# Mutating a nanobody against an aminopeptidase P family domain

An aspartate sits at the start of a largely hydrophobic strand, offering a binder both a negative charge and a backbone to pair with. It belongs to our target, an aminopeptidase P family N-terminal domain-containing protein from Mesorhizobium sp., and the binder is a 126-residue nanobody. All structures here are computed, and every verdict on binding comes from a predicted score for the interface rather than a measurement.

Target sequence: MATTSAAIPLTGLSFPKSEYERRLQNVFEAMERAKLDALVVSSHGRLQYLSGYNGRGAYFAPFPLILVPGQKPVMVVREYEMGAVRPDTWVEEIVPYT

Starting nanobody: QVQLQESGGGLVQAGGSLRLSCAASGNVGSIVYMGWYRQAPGKERELVASIIGDVIINYADSVKGRFTISRDNAKNTVYLQMNSLKPEDTAVYYCAAQLLHGDIILLPRNRKYAYWGQGTQVTVSS

The two are predicted to dock like this:
Amino acid sequence: MATTSAAIPLTGLSFPKSEYERRLQNVFEAMERAKLDALVVSSHGRLQYLSGYNGRGAYFAPFPLILVPGQKPVMVVREYEMGAVRPDTWVEEIVPYT
Amino acid sequence: QVQLQESGGGLVQAGGSLRLSCAASGNVGSIVYMGWYRQAPGKERELVASIIGDVIINYADSVKGRFTISRDNAKNTVYLQMNSLKPEDTAVYYCAAQLLHGDIILLPRNRKYAYWGQGTQVTVSS
Repeated sequence: MATTSAAIPLTGLSFPKSEYERRLQNVFEAMERAKLDALVVSSHGRLQYLSGYNGRGAYFAPFPLILVPGQKPVMVVREYEMGAVRPDTWVEEIVPYT
Repeated sequence: QVQLQESGGGLVQAGGSLRLSCAASGNVGSIVYMGWYRQAPGKERELVASIIGDVIINYADSVKGRFTISRDNAKNTVYLQMNSLKPEDTAVYYCAAQLLHGDIILLPRNRKYAYWGQGTQVTVSS
């Protein structure tokens, strides 16, 4: 990635956004074949694979990733982790809980 | 196990309003999905409105702008506010809930893993 601030590292993402988008599209296609309206995942491995988030917060509290075909994914996180989670994921909709 | 009890149905004139309630009891702390479905005579049960994880709300196209789903977690109750009612809204309305098991939940279209209430009749006269 070319940036105007090359000294600031991108944290948390191991792959380009397009790779995570492709993974998500594969999940949506599998969901349609299985006739699933929604999928909620919160295990650390599934969360990292789909959202890129690999922080410690998900080991101490549930950080569900909610997937509904035709909608943007939603990640629900502890309120005090919002600042750490937002830069570490490509997921745009992040909702806090207390 | 979760038990669901609907209330608030009845007879109303077209253009009127009703508020349905669905109170959940039992193992309510695991509920991740709550929704309202309806079934008119001779038709299949269809989704009306749902809420997932207290954050994702969906509506059937036929009710968007007229119906509002909300949840009161302190009372473990989901509501369906129905405004601008039409005769085609006449149906038995059912509450459904699905619990989180482990670190994944699958929400099948047929809702085979959901718990259901007994239903409440809504009749809209023209």

Numbering is sequential along each chain, with no antibody scheme. At the start, the nanobody's CDR3 runs along target residues K35 to S43, hydrogen bonding backbone to backbone. Binder R109 and R111 form salt bridges with that aspartate, D37, while binder D103 pairs with target R46. CDR2 covers a hydrophobic patch made of target I66, V74, V76 and V95.

## 1. I56V, I105V and L106A

Predicted affinity rises with these three smaller side chains. In CDR2, V56 still touches target I66 and V74. In CDR3, V105 gives up packing against target V40 but keeps their backbone hydrogen bond, and A106 still reaches target L36. Binder D103 also gains a hydrogen bond to target S42. The trimming may let the loop settle more closely, though no single mutation can take the credit. All three carry forward.

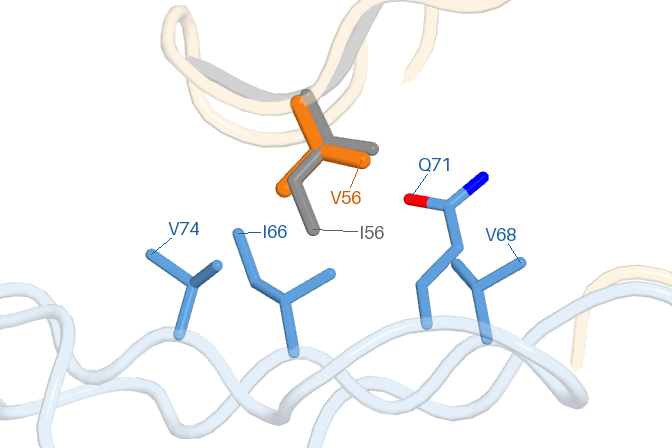
I56V near target I66, V68, Q71 and V74, with the old side chain gray, the new one orange and target residues blue. In every panel, a dashed line is a polar contact in that particular model; some don't hold up in repeat predictions, and the text doesn't count them.

## 2. V55E, N58Y and A106H

This candidate is far less likely to bind, by the model, which cannot place it reliably. In the best design so far, binder V55 touches target V95, N58 hydrogen bonds to target Q71, and A106 meets target L36. A charge beside a hydrophobic patch could be costly, as could either new ring. The mutations are dropped.

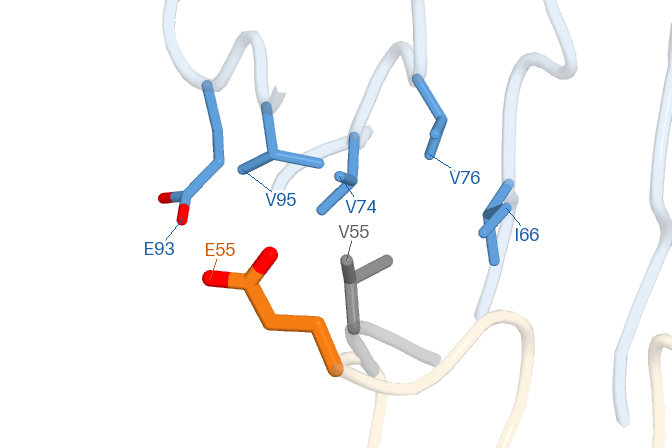
V55E beside target I66, V74, V76, E93 and V95.

## 3. V56M and L107T

Computed binding goes down sharply, and no dependable pose emerges. Binder V56 had rested against target I66 and V74, which may suit branched valine or isoleucine better than long, flexible methionine. Binder L107 had paired with the backbone of target D37 and A38 and packed against A38, where threonine offers less hydrophobic surface. Neither mutation is kept.

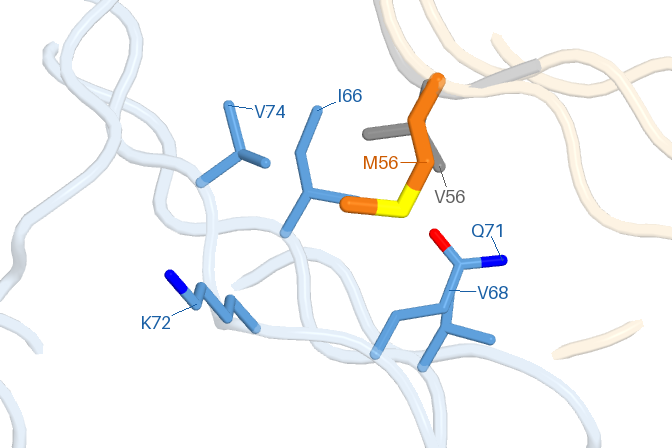
V56M among target I66, V68, Q71, K72 and V74.

## 4. H101D

The single mutation outperforms the best design so far in silico. Neither histidine nor aspartate at this CDR3 position holds a steady contact with the target, so the contacts do not explain the gain. An effect on loop shape or overall charge is possible. D101 carries forward.

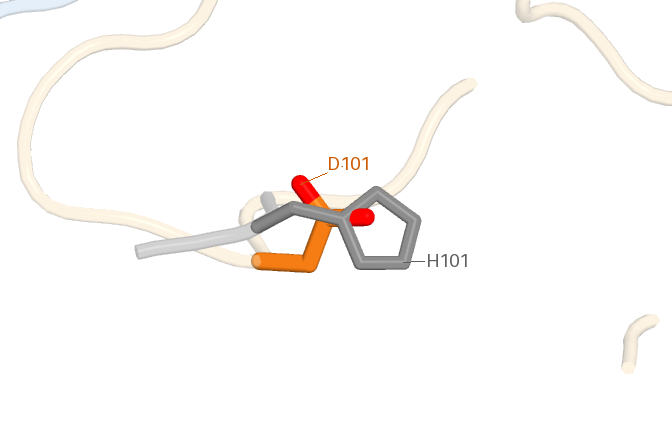
H101D, with no target residue close enough to draw.

## 5. P108N and R109V

By the score, this pair is far inferior, and its placement is uncertain. Binder P108 had leaned on target L36, while R109 formed salt bridges with target E32 and D37 and a backbone hydrogen bond with K35. Valine cannot pair with those acids, and losing proline may loosen the loop. Both mutations are discarded.

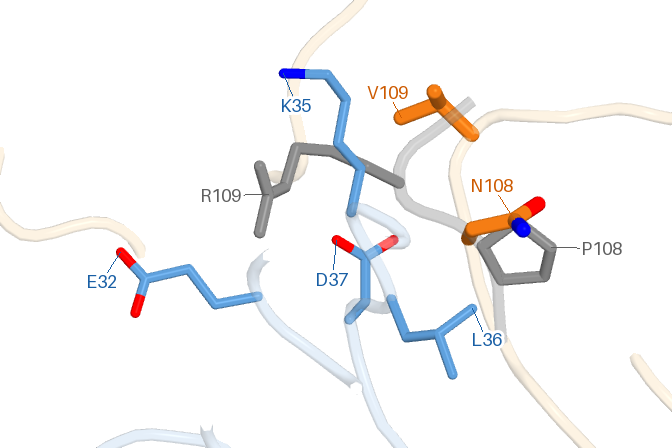
R109V and P108N near target E32, K35, L36 and D37.

## 6. G53Q, V55L and D103N

Predicted affinity falls steeply, leaving no trustworthy structure to inspect. Beforehand, binder G53 grazed target I66, V55 touched target V95, and D103 bonded to the backbone of target S42 while resting against S43. The candidate adds bulk to CDR2 and removes a negative charge near target R46. Either could matter, and the set is rejected.

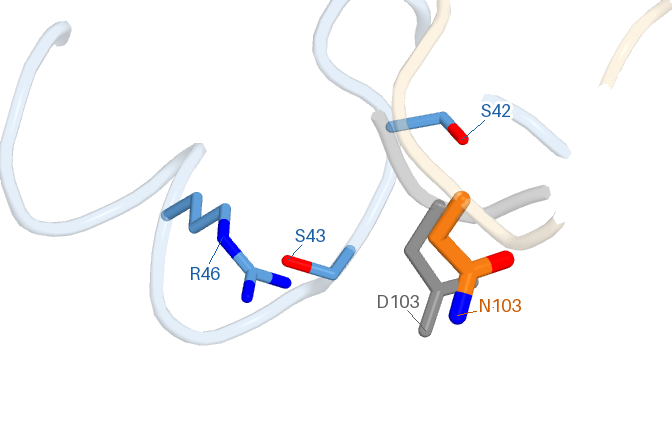
D103N beside target S42, S43 and R46.

## 7. N58K and R109P

The candidate underperforms badly in silico, with no convincing docked arrangement. Lysine replaces the CDR2 asparagine that hydrogen bonded to target Q71. Proline at binder position 109 has neither the charge to pair with target E32 and D37 nor a backbone NH to donate, so it plausibly disrupts this end of CDR3. The best design so far is unchanged.

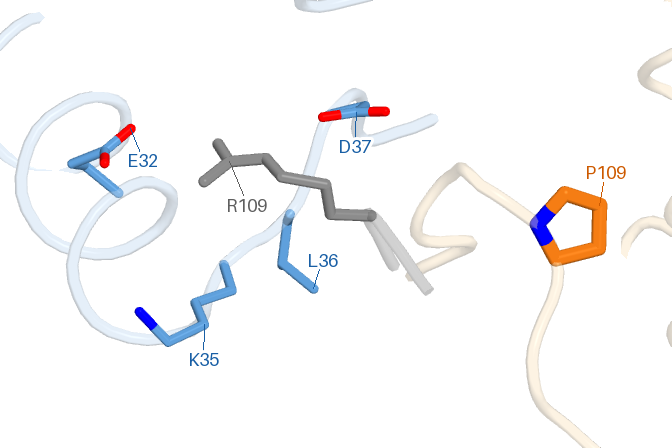
R109P near target E32, K35, L36 and D37, with the variant laid onto the earlier design's pose.

## 8. I52M and I104W

These mutations make the nanobody much less likely to bind, by the model, and its position becomes unclear. Binder I52 had contacted target I66, and binder I104 lay against target R46. Tryptophan may be too large for a loop running so close to the target, but the methionine could also be responsible. Neither is retained.

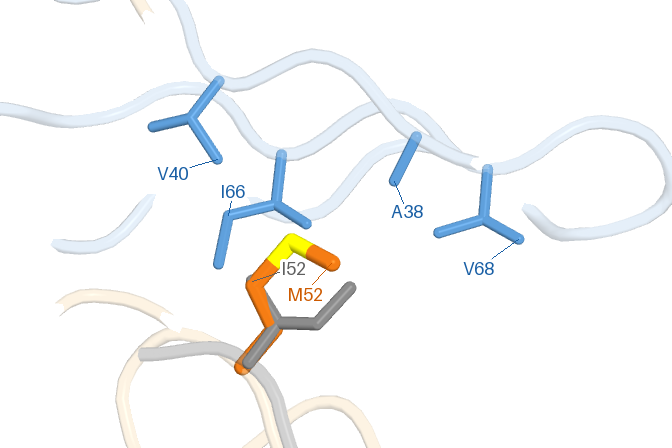
I52M near target A38, V40, I66 and V68.

## 9. R109Q

Computed binding goes down. Binder Q109 keeps the backbone hydrogen bond with target K35 and the packing against K35 and D37, but the salt bridges to target E32 and D37 disappear. Because this mutation comes alone and spares the other contacts, it suggests that the positive charge itself contributes. Arginine stays.

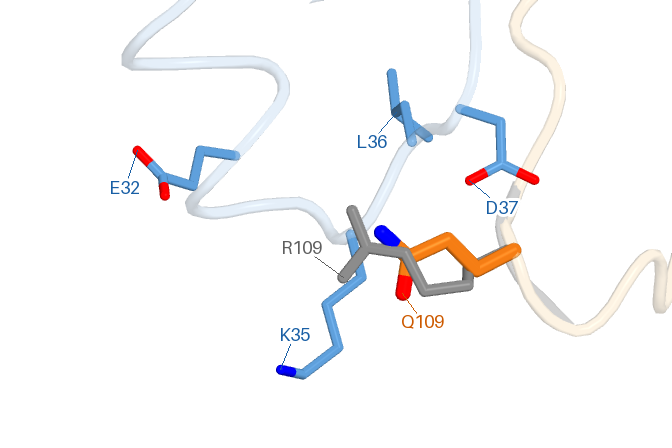
Target E32, K35, L36 and D37 around R109Q.

## 10. V105W, P108Y and R109Y

This aromatic trio is inferior by the score. Binder W105 only brushes target V40 and S42, losing the backbone bond to V40. Y108 still meets target L36, but Y109 makes no salt bridges, and binder D103 and L107 lose backbone bonds to target S42 and D37.

New contacts form, from framework Y37 and L47 to target D37 and from binder I57 to target Q71. The nanobody appears to shift as its strand pairing comes apart, and the mutations are dropped.

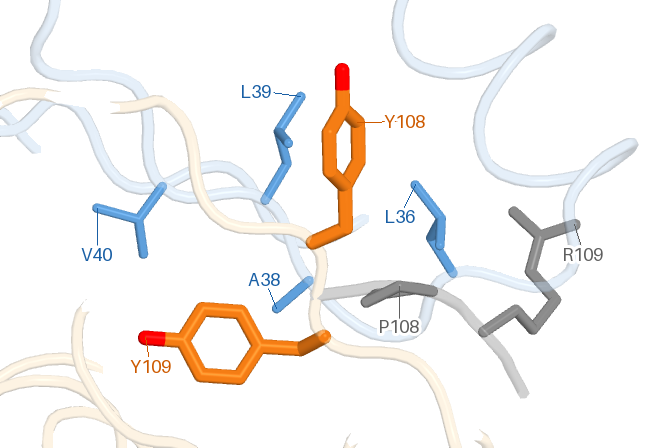
R109Y and P108Y near target L36, A38, L39 and V40, with the old binder laid onto the new pose.

## 11. G53L and L100R

With this pair, predicted affinity rises. Where glycine hardly reached target I66, binder L53 rests against both P64 and I66. In CDR3, R100 has no steady contact, giving up leucine's faint touch on target V40. Filling hydrophobic space beside CDR2 is the likelier explanation, although the mutations are not tested separately. Both carry forward.

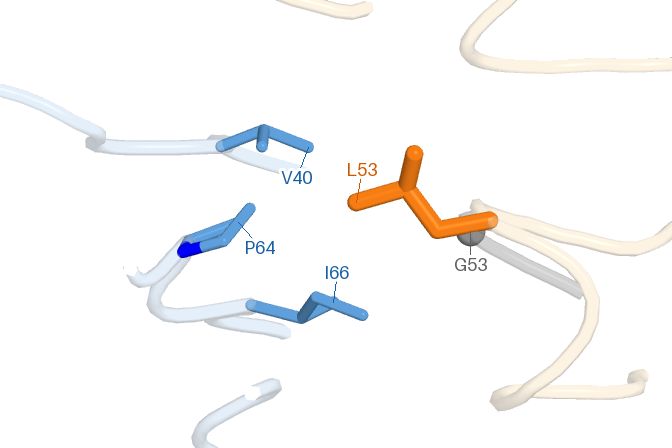
G53L facing target V40, P64 and I66.

## 12. D103N

On its own, this mutation is far inferior by the score. Binder N103 keeps aspartate's backbone bond with target S42 and its contact with S43, while farther along the loop P108 and R111 lose their packing against target L36 and D37. The local contacts do not explain so large a drop, though losing the negative charge near target R46 may contribute. Aspartate is retained.

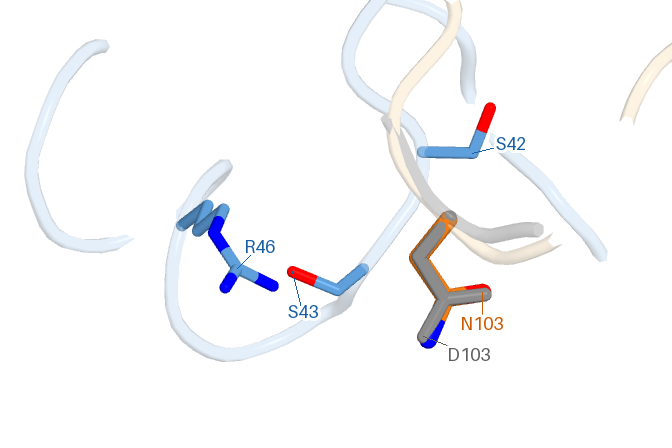
D103N with target S42, S43 and R46.

## 13. A106P, P108S and R109G

Computed binding goes down a long way. Binder P106 and S108 both still touch target L36, but G109 keeps only a hydrogen bond from its backbone to target D37. The salt bridges of both R109 and R111 are gone. Fresh contacts from framework Y37 and L47 to target D37, and from binder N58 to target V68, apparently cannot compensate. The candidate is set aside.

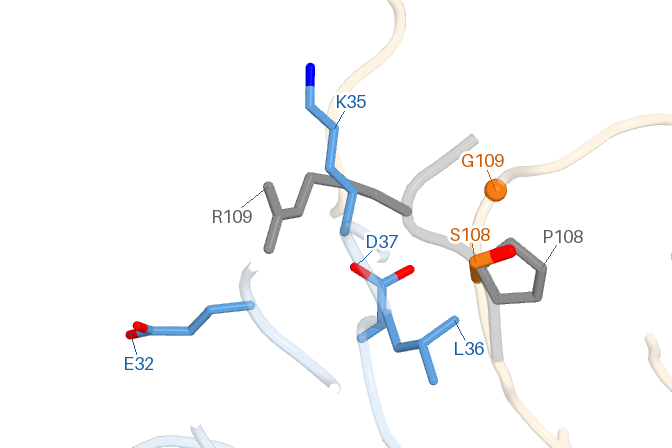
R109G and P108S near target E32, K35, L36 and D37.

## 14. D103T

Threonine underperforms in silico, though less severely than asparagine did. Binder T103 also preserves the contacts with target S42 and S43. Since both neutral replacements lose ground, charge probably matters here, but the contacts do not show why their penalties differ. D103 remains.

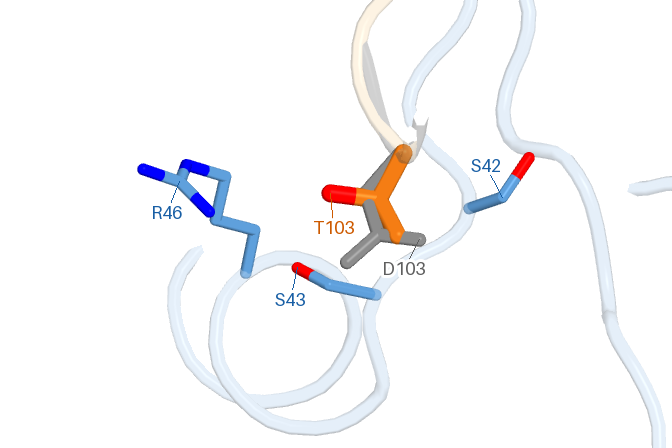
D103T next to target S42, S43 and R46.

## 15. L53W, D54E and I104P

This candidate is more likely to bind, by the model. Binder W53 leaves target I66 but spreads across V40, P62, P64 and V76. E54 loses the hydrogen bond that aspartate made to target T98, and P104 keeps isoleucine's contacts with target L39 and R46.

Binder D103 trades its backbone pairing with target S42 for closer packing and side-chain hydrogen bonds to the backbone of S42 and S43. The broad ring and a stiffer CDR3 may both help, and all three mutations carry forward together.

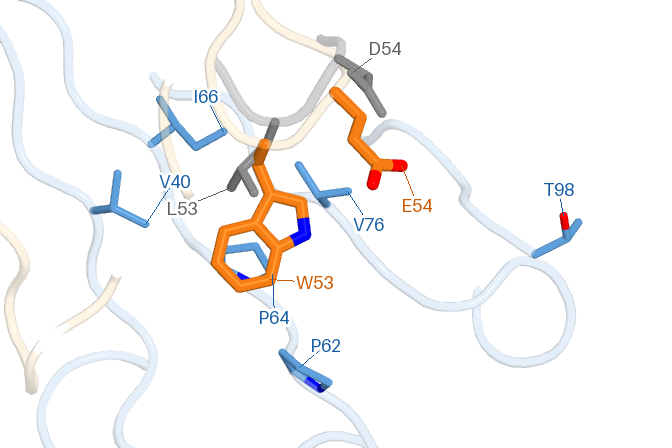
L53W and D54E near target V40, P62, P64, I66, V76 and T98.

## 16. I52V, D103T and R111G

Predicted affinity falls substantially. Binder V52 still touches target I66, but T103 bonds only to target S42, whereas D103 also engaged V41 and S43 and formed a salt bridge with R46. G111 loses the salt bridge to target D37.

In CDR2, W53 slips from target P62 toward I66, while V56 and I57 gain contacts with target V68 and Q71. Losing charge pairs at both ends of the CDR3 strand probably outweighs these additions, and the mutations are rejected.

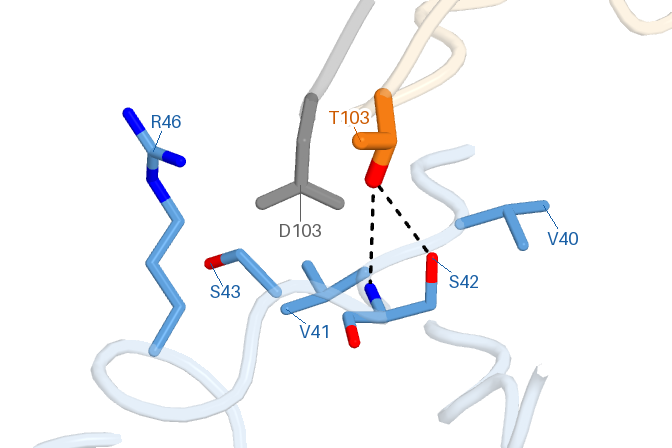
D103T beside target V40, V41, S42, S43 and R46.

## The resulting design

Candidate 15 is the best overall, far superior to the start by the score and with a confidently modelled interface. It carries G53W, D54E, I56V, L100R, H101D, I104P, I105V and L106A.

Final nanobody: QVQLQESGGGLVQAGGSLRLSCAASGNVGSIVYMGWYRQAPGKERELVASIIWEVVINYADSVKGRFTISRDNAKNTVYLQMNSLKPEDTAVYYCAAQLRDGDPVALPRNRKYAYWGQGTQVTVSS

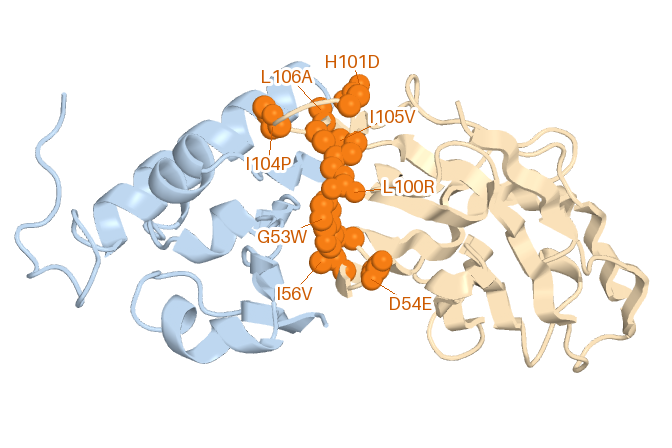
The final complex, with the target pale blue, the binder pale orange and side chains that differ from the start as orange spheres.

## What this target wants

The predictions favor a CDR3 that pairs with the target's backbone at K35, D37, A38 and V40, using compact side chains at binder positions 104 to 106, followed by L107 and P108. Charges flank this stretch. Binder D103 faces target S42, S43 and R46, while R109 reaches target E32 and D37, with R111 also engaging D37. Single mutations support D103 and R109 directly.

In CDR2, the predictions favor a large hydrophobic residue at position 53, with tryptophan covering target V40, P62, P64 and V76. Branched I52, V55 and V56 cover target I66, V95 and V74, and N58 supplies a hydrogen bond to target Q71.

Above all, the modelled results advise against neutralizing binder D103 or R109. Bulky rings at positions 104 to 106 and longer side chains at 52, 55 or 56 also look unfavorable, although those were only tested alongside other mutations.